# Review of a minibinder against UPF0342 protein D5R97_06365

Target, UPF0342 protein D5R97_06365 from Bacillota: MTKAKCLLKGWNKKQKPREGNCMNVYDQAHALAKSIKESDEYKQYQEAKKKLEEEEKAKEMLMEFRKFQYDVQMEQIASESKEVDREKADKLKKMYETINMNTIIKDYLAAEYRFGKMVADVSKILGDAIGLEEFEELTGTREPHENS

Starting binder: SESIRRYLKELSEKAKEKGKEEKFSELKHLIFFLAFVLSPEQLEEVIEAIAENFDDPEALAEVFRKIADESPLPSLVFSLPPKIYKVIRKIKN

Computed backbone of the complex, before any changes:
Amino acid sequence: MTKAKCLLKGWNKKQKPREGNCMNVYDQAHALAKSIKESDEYKQYQEAKKKLEEEEKAKEMLMEFRKFQYDVQMEQIASESKEVDREKADKLKKMYETINMNTIIKDYLAAEYRFGKMVADVSKILGDAIGLEEFEELTGTREPHENS
Amino acid sequence: SESIRRYLKELSEKAKEKGKEEKFSELKHLIFFLAFVLSPEQLEEVIEAIAENFDDPEALAEVFRKIADESPLPSLVFSLPPKIYKVIRKIKN
Repeated sequence: MTKAKCLLKGWNKKQKPREGNCMNVYDQAHALAKSIKESDEYKQYQEAKKKLEEEEKAKEMLMEFRKFQYDVQMEQIASESKEVDREKADKLKKMYETINMNTIIKDYLAAEYRFGKMVADVSKILGDAIGLEEFEELTGTREPHENS
Repeated sequence: SESIRRYLKELSEKAKEKGKEEKFSELKHLIFFLAFVLSPEQLEEVIEAIAENFDDPEALAEVFRKIADESPLPSLVFSLPPKIYKVIRKIKN
């Protein structure tokens, strides 16, 4: 598909429309993927993830915290209340304090946040470049990959 | 899928009707970001869950949690589907 899209850019198959102009989106995408894998964020996250996977008790604690946090969050969103039930808020605080005392969990959450932020920043850069607002509003019919 | 495309089109039209085009723009960016970290099948499951269980937050929480647990970035994916749900609620209000 990728090479076919390059060749199909021009309606003349003998003319390679991306030859010479391709510094080339796909080469740059591969370079980006390589840079992500070589980043401190990725490496620190993979290391922290491995340590967490080796500690079953820590992993269970994190999963219990996430489940409760998630249930409270969804309940609050659905009720449109800005206020969390006092009992649930106290339990969340207690669980969070316990989580922060476990350095394996704490390091994992910090590493995941840092890597997640990098992923989010990359996604925003790509989304802005694609022009999600402009492209769909202006053209309505063009495929993003065929017309850029 | 076709049902998801129709659902999003309906939301876009409702956002225009209520002067909430900025909220629909926010929704598109959140969906794009989620698509960056989820498979197409998982993304479809999130959107379908929201459309089918809009008034059942307990059912939504279960679907969202399962998808987050199966993802390569659980904490990140954990936060996105609830944000999408919240934005859709604001568009509909």

All structures and binding changes here are computed predictions, not measurements.

## Ser75 to Gln and Lys86 to Met

With Ser75 to Gln and Lys86 to Met, the binder is predicted to bind about as tightly as the starting design, which remains the baseline. Gln75 keeps the hydrogen bond to target Arg66 and the backbone bond to target Glu112, but loses serine's side-chain bond to that glutamate. Met86 only grazes target Ile77, where lysine rested. Neither lost contact seems essential.

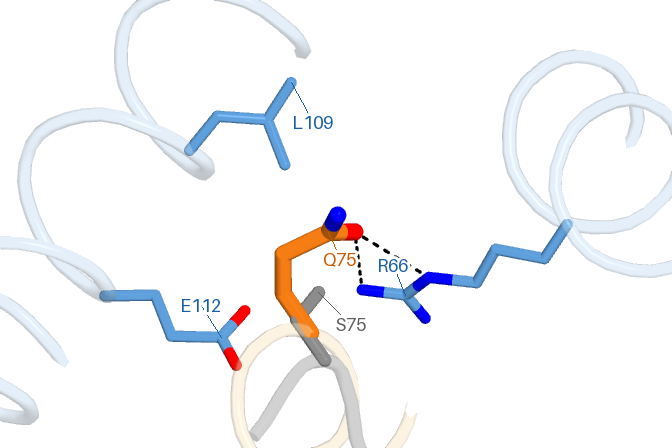
Ser75 to Gln beside target Arg66, Leu109 and Glu112, with the old side chain gray, the new one orange and target residues blue. These views use one predicted model apiece and draw its polar contacts as dashes; the text goes by what most predictions agree on, which may be fewer bonds.

## Leu60 to Lys and Arg89 to Tyr

Predicted binding with Leu60 to Lys and Arg89 to Tyr worsens sharply. In the baseline, Leu60 lies against target Met74, while Arg89 hydrogen-bonds to the backbone of target Ala78 and forms a salt bridge with target Glu80. The variant cannot be placed reliably, so its contacts are unknown. Putting a charge into a nonpolar contact and removing an ion pair could both hurt.

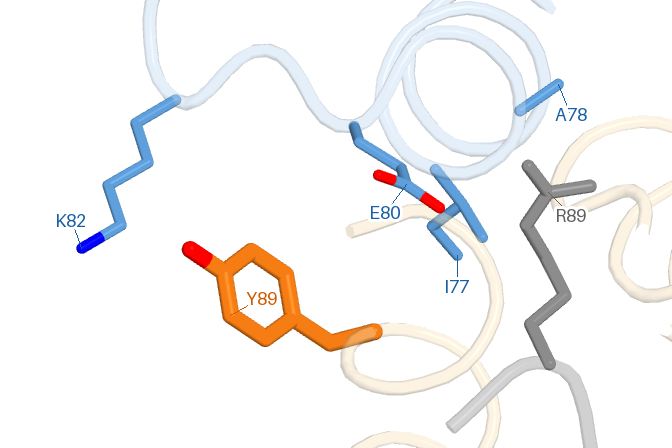
Arg89 to Tyr, overlaid on the baseline pose near target Ile77, Ala78 and Glu80.

## Lys18 to Arg and Pro74 to Asn

The binder bearing Lys18 to Arg and Pro74 to Asn is predicted to perform like the baseline. Neither side chain at position 18 engages the target, and Asn74 gives up only proline's glancing contacts with target Tyr45, Arg66, Tyr108 and Glu112.

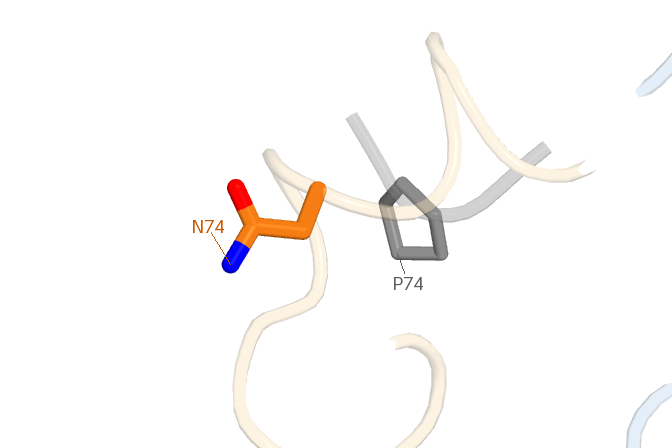
Pro74 to Asn, with the baseline overlaid on the new pose and no target residue near enough to draw.

## Tyr85 to Leu and Arg89 to Tyr

Carrying Tyr85 to Leu and Arg89 to Tyr, the binder forms a weaker modelled interaction than the baseline. Leu85 keeps target Met74 but lets go of target Ile77. Tyr89 settles on that isoleucine, abandoning arginine's links to target Ala78 and Glu80. Binder Pro57 also leaves target Ala78, and binder Leu60 leaves target Met74. Either swap could be loosening this patch.

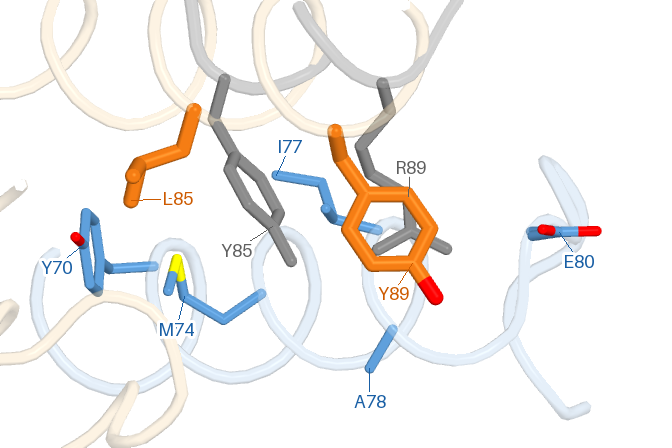
Arg89 to Tyr and Tyr85 to Leu near target Met74, Ile77, Ala78 and Glu80.

## Val37 to Leu and Leu76 to Lys

With Val37 to Leu and Leu76 to Lys, the binder is expected to bind about as tightly. Position 37 still just brushes target Val119. Lys76 rests on target Gly116 as leucine did, plausibly through its hydrocarbon stem. The salt bridge from binder Lys28 to target Glu136 disappears without evident cost.

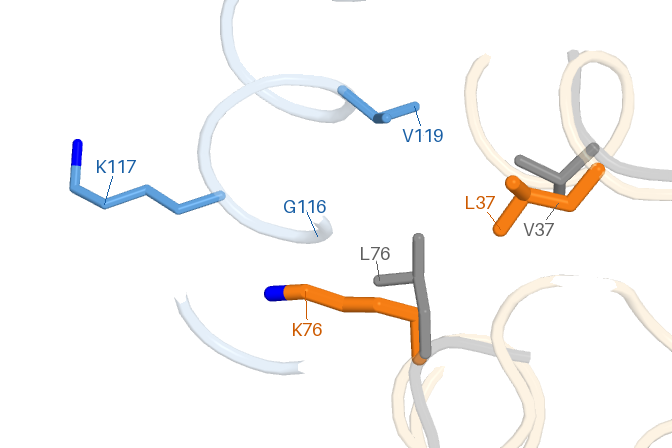
Leu76 to Lys and Val37 to Leu beside target Gly116, Lys117 and Val119.

## Phe32 to Met and Pro74 to Asp

Computed binding with Phe32 to Met and Pro74 to Asp holds. Met32 keeps target Leu126 and Gly127 but misses the ring's contacts with target Ser123 and Ile130. Asp74 brings a like charge near target Glu112. New contacts, including binder Phe24 against target Leu132 and Phe135, may compensate.

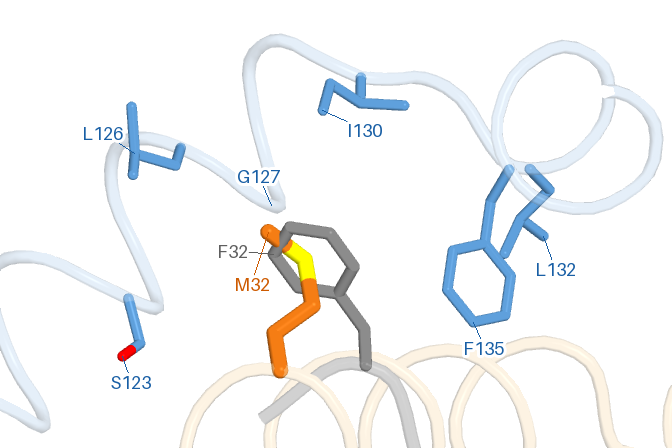
Phe32 to Met among target Ser123, Leu126, Gly127 and Ile130.

## Pro74 to Asn and Phe78 to Tyr

The binder bearing Pro74 to Asn and Phe78 to Tyr performs like the baseline in the prediction. Asn74 stays peripheral, and Tyr78 keeps the ring against target Arg66 while losing target Tyr70. Binder Ser75 drops its hydrogen bond to target Arg66, and binder His29 gains one to target Asp128.

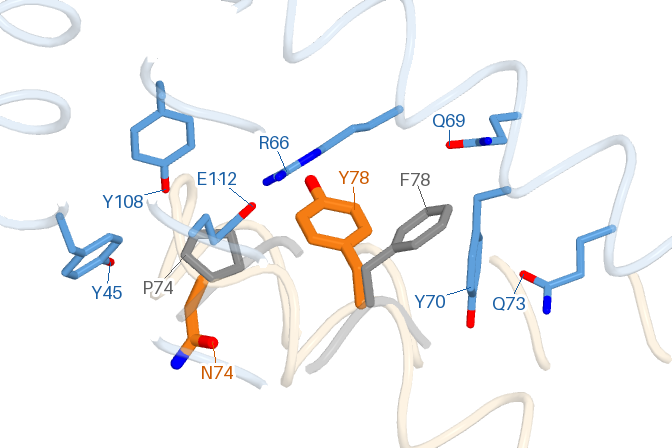
Phe78 to Tyr and Pro74 to Asn near target Arg66, Tyr70, Tyr108 and Glu112.

## Arg65 to His and Arg89 to His

Carrying Arg65 to His and Arg89 to His, the binder forms a weaker predicted interaction than the baseline. His65 removes a like charge beside target Lys67, keeps touching it and adds target Tyr70. The shorter, mostly neutral His89 loses target Ala78 and the salt bridge to target Glu80, making it the likelier cause.

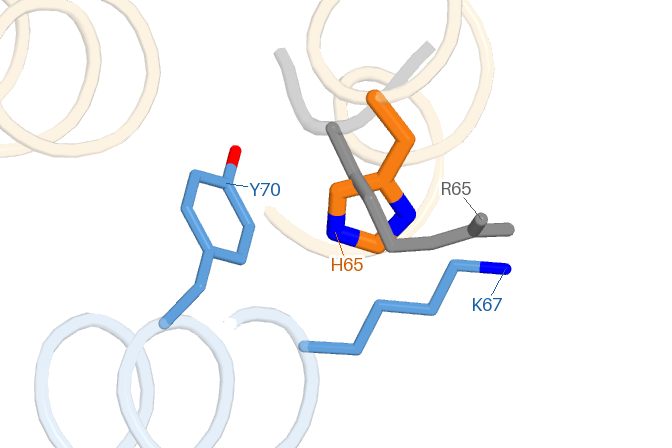
Arg65 to His beside target Lys67 and Tyr70.

## Phe36 to Gln and Tyr85 to Leu

With Phe36 to Gln and Tyr85 to Leu, the binder is predicted to bind less tightly. Phe36 covers target Val119, Val122, Ser123 and Leu126, a largely nonpolar helix face, whereas polar Gln36 merely skims the serine. Leu85 this time keeps target Ile77 and loses target Met74. The two effects cannot be separated.

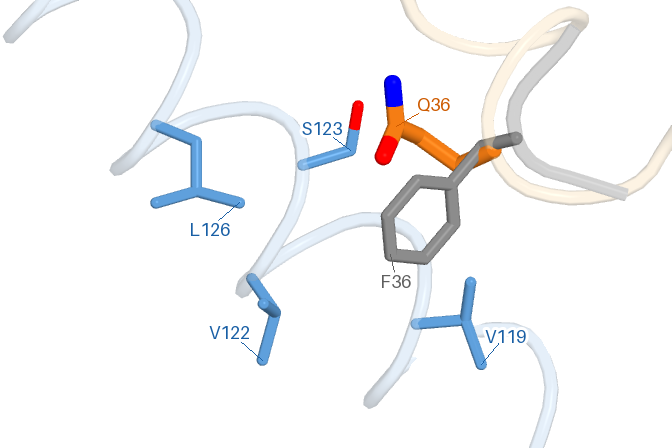
Phe36 to Gln facing target Val119, Val122, Ser123 and Leu126.

## Lys28 to Ala and Phe78 to Arg

Modelled binding with Lys28 to Ala and Phe78 to Arg worsens. Ala28 cannot form the salt bridge to target Glu136. Arg78 loses target Tyr70 and sets a positive charge against target Arg66, while binder Phe36 and Leu60 also shed contacts. Since earlier variants lose the salt bridge harmlessly, Arg78 is the stronger suspect.

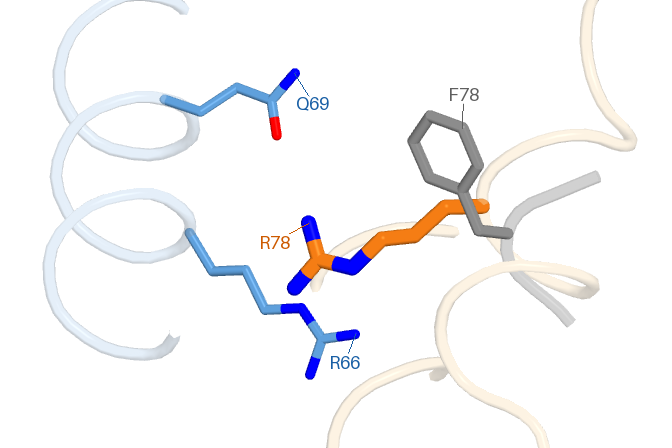
Phe78 to Arg near target Arg66 and Gln69, with the baseline overlaid on the new pose.

## Leu60 to Gln and Pro74 to Arg

The binder bearing Leu60 to Gln and Pro74 to Arg is predicted to underperform the baseline. Gln60 loses leucine's hold on target Met74, and Arg74 replaces proline's light contacts with a like charge near target Lys59. Both lost nonpolar contact and repulsion may contribute.

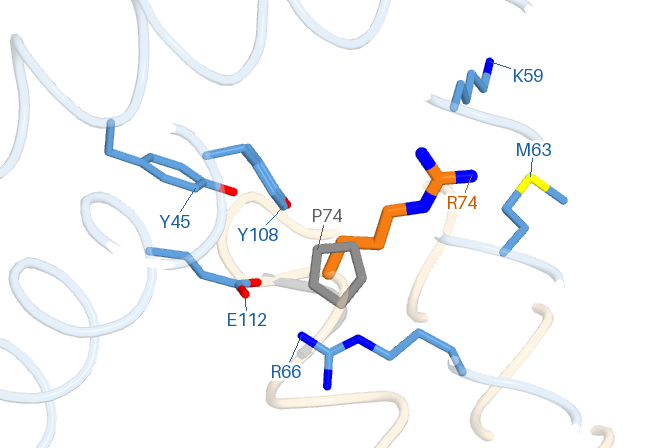
Pro74 to Arg near target Tyr45, Lys59, Arg66 and Glu112.

## Pro74 to Asn and Lys86 to Arg

Carrying Pro74 to Asn and Lys86 to Arg, the binder forms a computed interaction that roughly matches the baseline's. Asn74 remains at the margin, and Arg86, long and positive like lysine, still leans on target Ile77. Binder Leu73 slips off target Tyr45 and Val119 without a clear penalty.

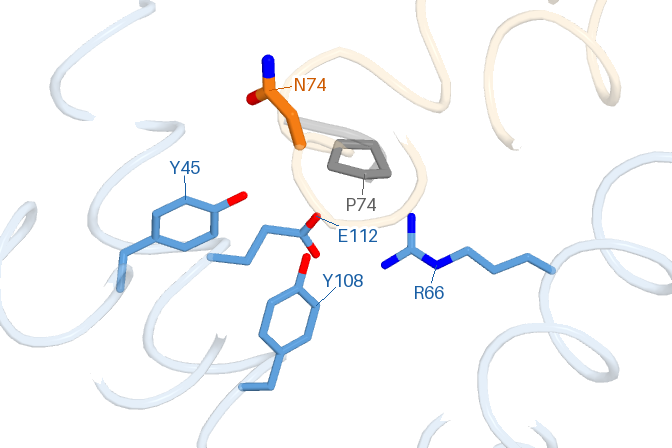
Pro74 to Asn near target Tyr45, Arg66, Tyr108 and Glu112.

## Ser25 to Asn and Phe36 to Val

With Ser25 to Asn and Phe36 to Val, the binder is expected to bind about as tightly, so the starting design is still the baseline. Asn25 gains a faint contact with target Glu133. Val36 trades the ring's broad coverage for light touches on target Val119 and Ser123. The contacts do not explain why this loss is tolerated.

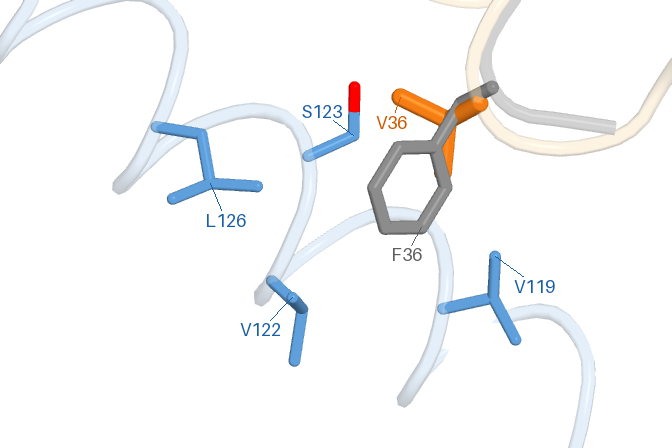
Phe36 to Val facing target Val119, Val122, Ser123 and Leu126.

## Arg65 to Ile and Pro81 to Met

Predicted binding with Arg65 to Ile and Pro81 to Met improves, and this variant becomes the baseline. Ile65 removes the like charge beside target Lys67 and lies against both that residue and target Tyr70. Met81 reaches the same tyrosine, which proline hardly met. Less repulsion and more nonpolar cover for the ring are plausible reasons, though neither swap is tested alone.

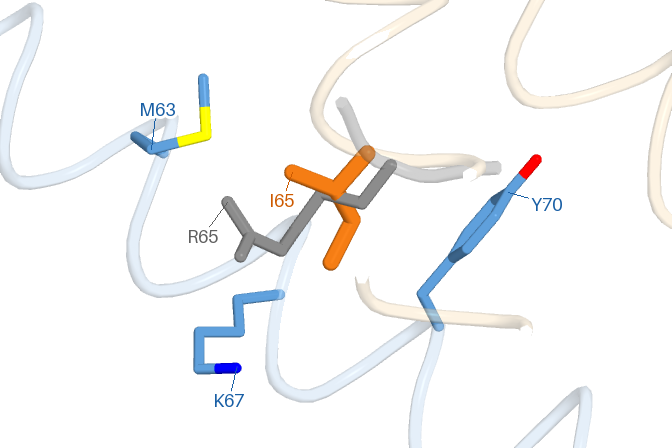
Arg65 to Ile beside target Met63, Lys67 and Tyr70.

## Phe33 to Lys and Phe78 to Tyr

The binder bearing Phe33 to Lys and Phe78 to Tyr is predicted to perform like the new baseline, and neither swap is kept. Lys33 retains target Ser123 but loses target Val119 and Ala120. Tyr78 reproduces phenylalanine's contacts with target Arg66 and Tyr70, suggesting that either ring serves.

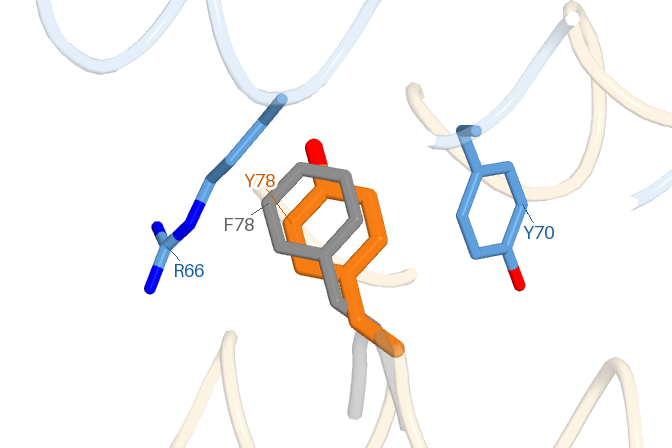
Phe78 to Tyr beside target Arg66 and Tyr70.

## Ser12 to Arg and Tyr85 to Met

Carrying Ser12 to Arg and Tyr85 to Met, the binder forms a stronger modelled interaction and becomes the baseline. Ser12 made no lasting contact, whereas Arg12 forms a salt bridge with target Glu136 and lies along target Arg142 despite their like charges. Met85 keeps target Met74 but gives up target Ile77 and Ala78.

The pose shifts, bringing binder Arg5 and Leu8 onto target Gly140 and Thr141 as binder Phe32 leaves target Leu126 and Ile130. Engaging the binder's first helix may explain the gain, but either swap could drive the shift.

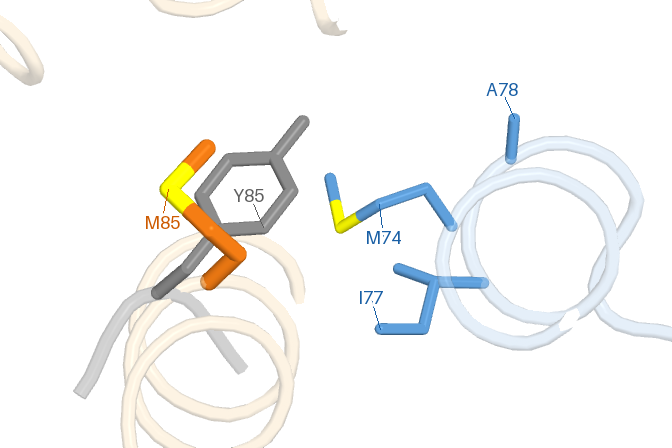
Tyr85 to Met beside target Met74, Ile77 and Ala78.

## Ile65 to Thr and Pro74 to Gln

With Ile65 to Thr and Pro74 to Gln, the binder is predicted to bind less tightly, and the baseline stands. Ile65 now spans target Met63 and Lys67, while the smaller, more polar threonine keeps only the methionine. Gln74 loses proline's marginal contacts. Asparagine is tolerated there in earlier variants, which points tentatively to Thr65.

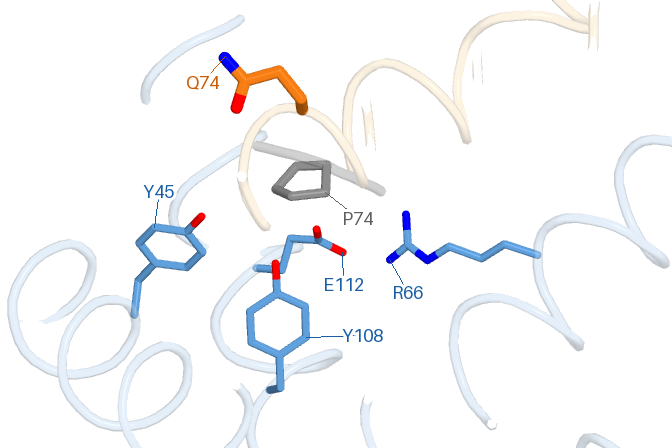
Pro74 to Gln near target Tyr45, Arg66, Tyr108 and Glu112.

## Lys9 to Ser and Leu76 to Met

Computed binding with Lys9 to Ser and Leu76 to Met improves, and both swaps are kept. Position 9 has no lasting target contact before or after. Met76 stays on target Gly116 and adds a backbone hydrogen bond to target Glu112. Binder Phe32 regains target Ile130, while binder Arg5 and Leu8 lose their recent contacts. Flexible methionine may let its helix seat better, although an indirect effect of Ser9 remains possible.

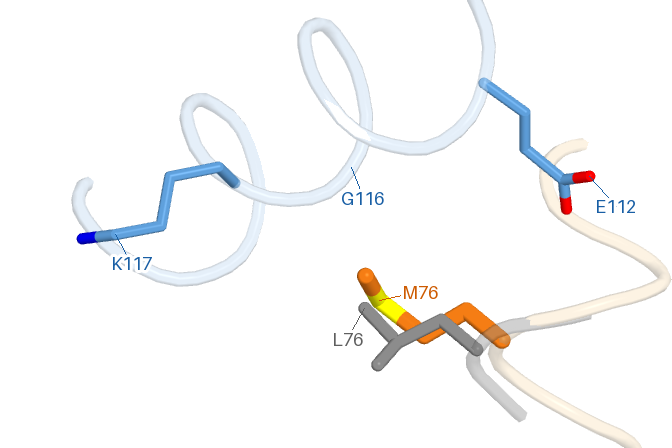
Leu76 to Met beside target Glu112, Gly116 and Lys117.

## The final design

The last variant is the best overall and is predicted to bind far better than the start. It carries Lys9 to Ser, Ser12 to Arg, Arg65 to Ile, Leu76 to Met, Pro81 to Met and Tyr85 to Met.

Final binder: SESIRRYLSELREKAKEKGKEEKFSELKHLIFFLAFVLSPEQLEEVIEAIAENFDDPEALAEVFIKIADESPLPSMVFSLMPKIMKVIRKIKN

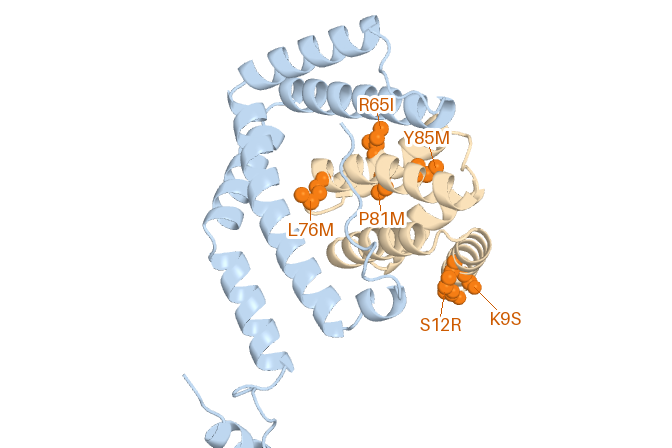
The final complex, with the target pale blue, the binder pale orange and side chains that differ from the start as orange spheres.

## What this target wants from a binder

The predictions favor nonpolar coverage of two helical target surfaces. In the confidently modelled final interface, binder Phe32, Phe33, Phe36, Leu73 and Met76 line the stretch from target Phe115 to Leu132. The rings allow some latitude, since Met32, Lys33 and Val36 are tolerated in separate variants. Beside this patch, binder Ser75 hydrogen-bonds to target Arg66 and Glu112, and binder Pro72 and Met76 make backbone bonds to target Tyr45 and Glu112, respectively.

The second surface runs from target Arg66 to Ile77 and is covered by binder Pro57, Ala61, Phe64, Phe78, Pro82, Met85, Lys86 and Arg89. The predictions favor an aromatic ring at binder position 78, isoleucine at 65 and methionine at 81 and 85, along with arginine at 12 on the first helix. Every gain comes from paired swaps, however, and Arg12, Ile65 and Met81 are not among the final pose's main contacts.

The predictions also favor keeping binder Leu60 and Arg89, since every variant replacing either fares worse, although their original contacts do not persist in the final pose. They argue against leucine at binder position 85, threonine at 65 and possibly glutamine at 36, and against positive charges at binder positions 65, 74 and 78, which face target Lys67, Lys59 and Arg66.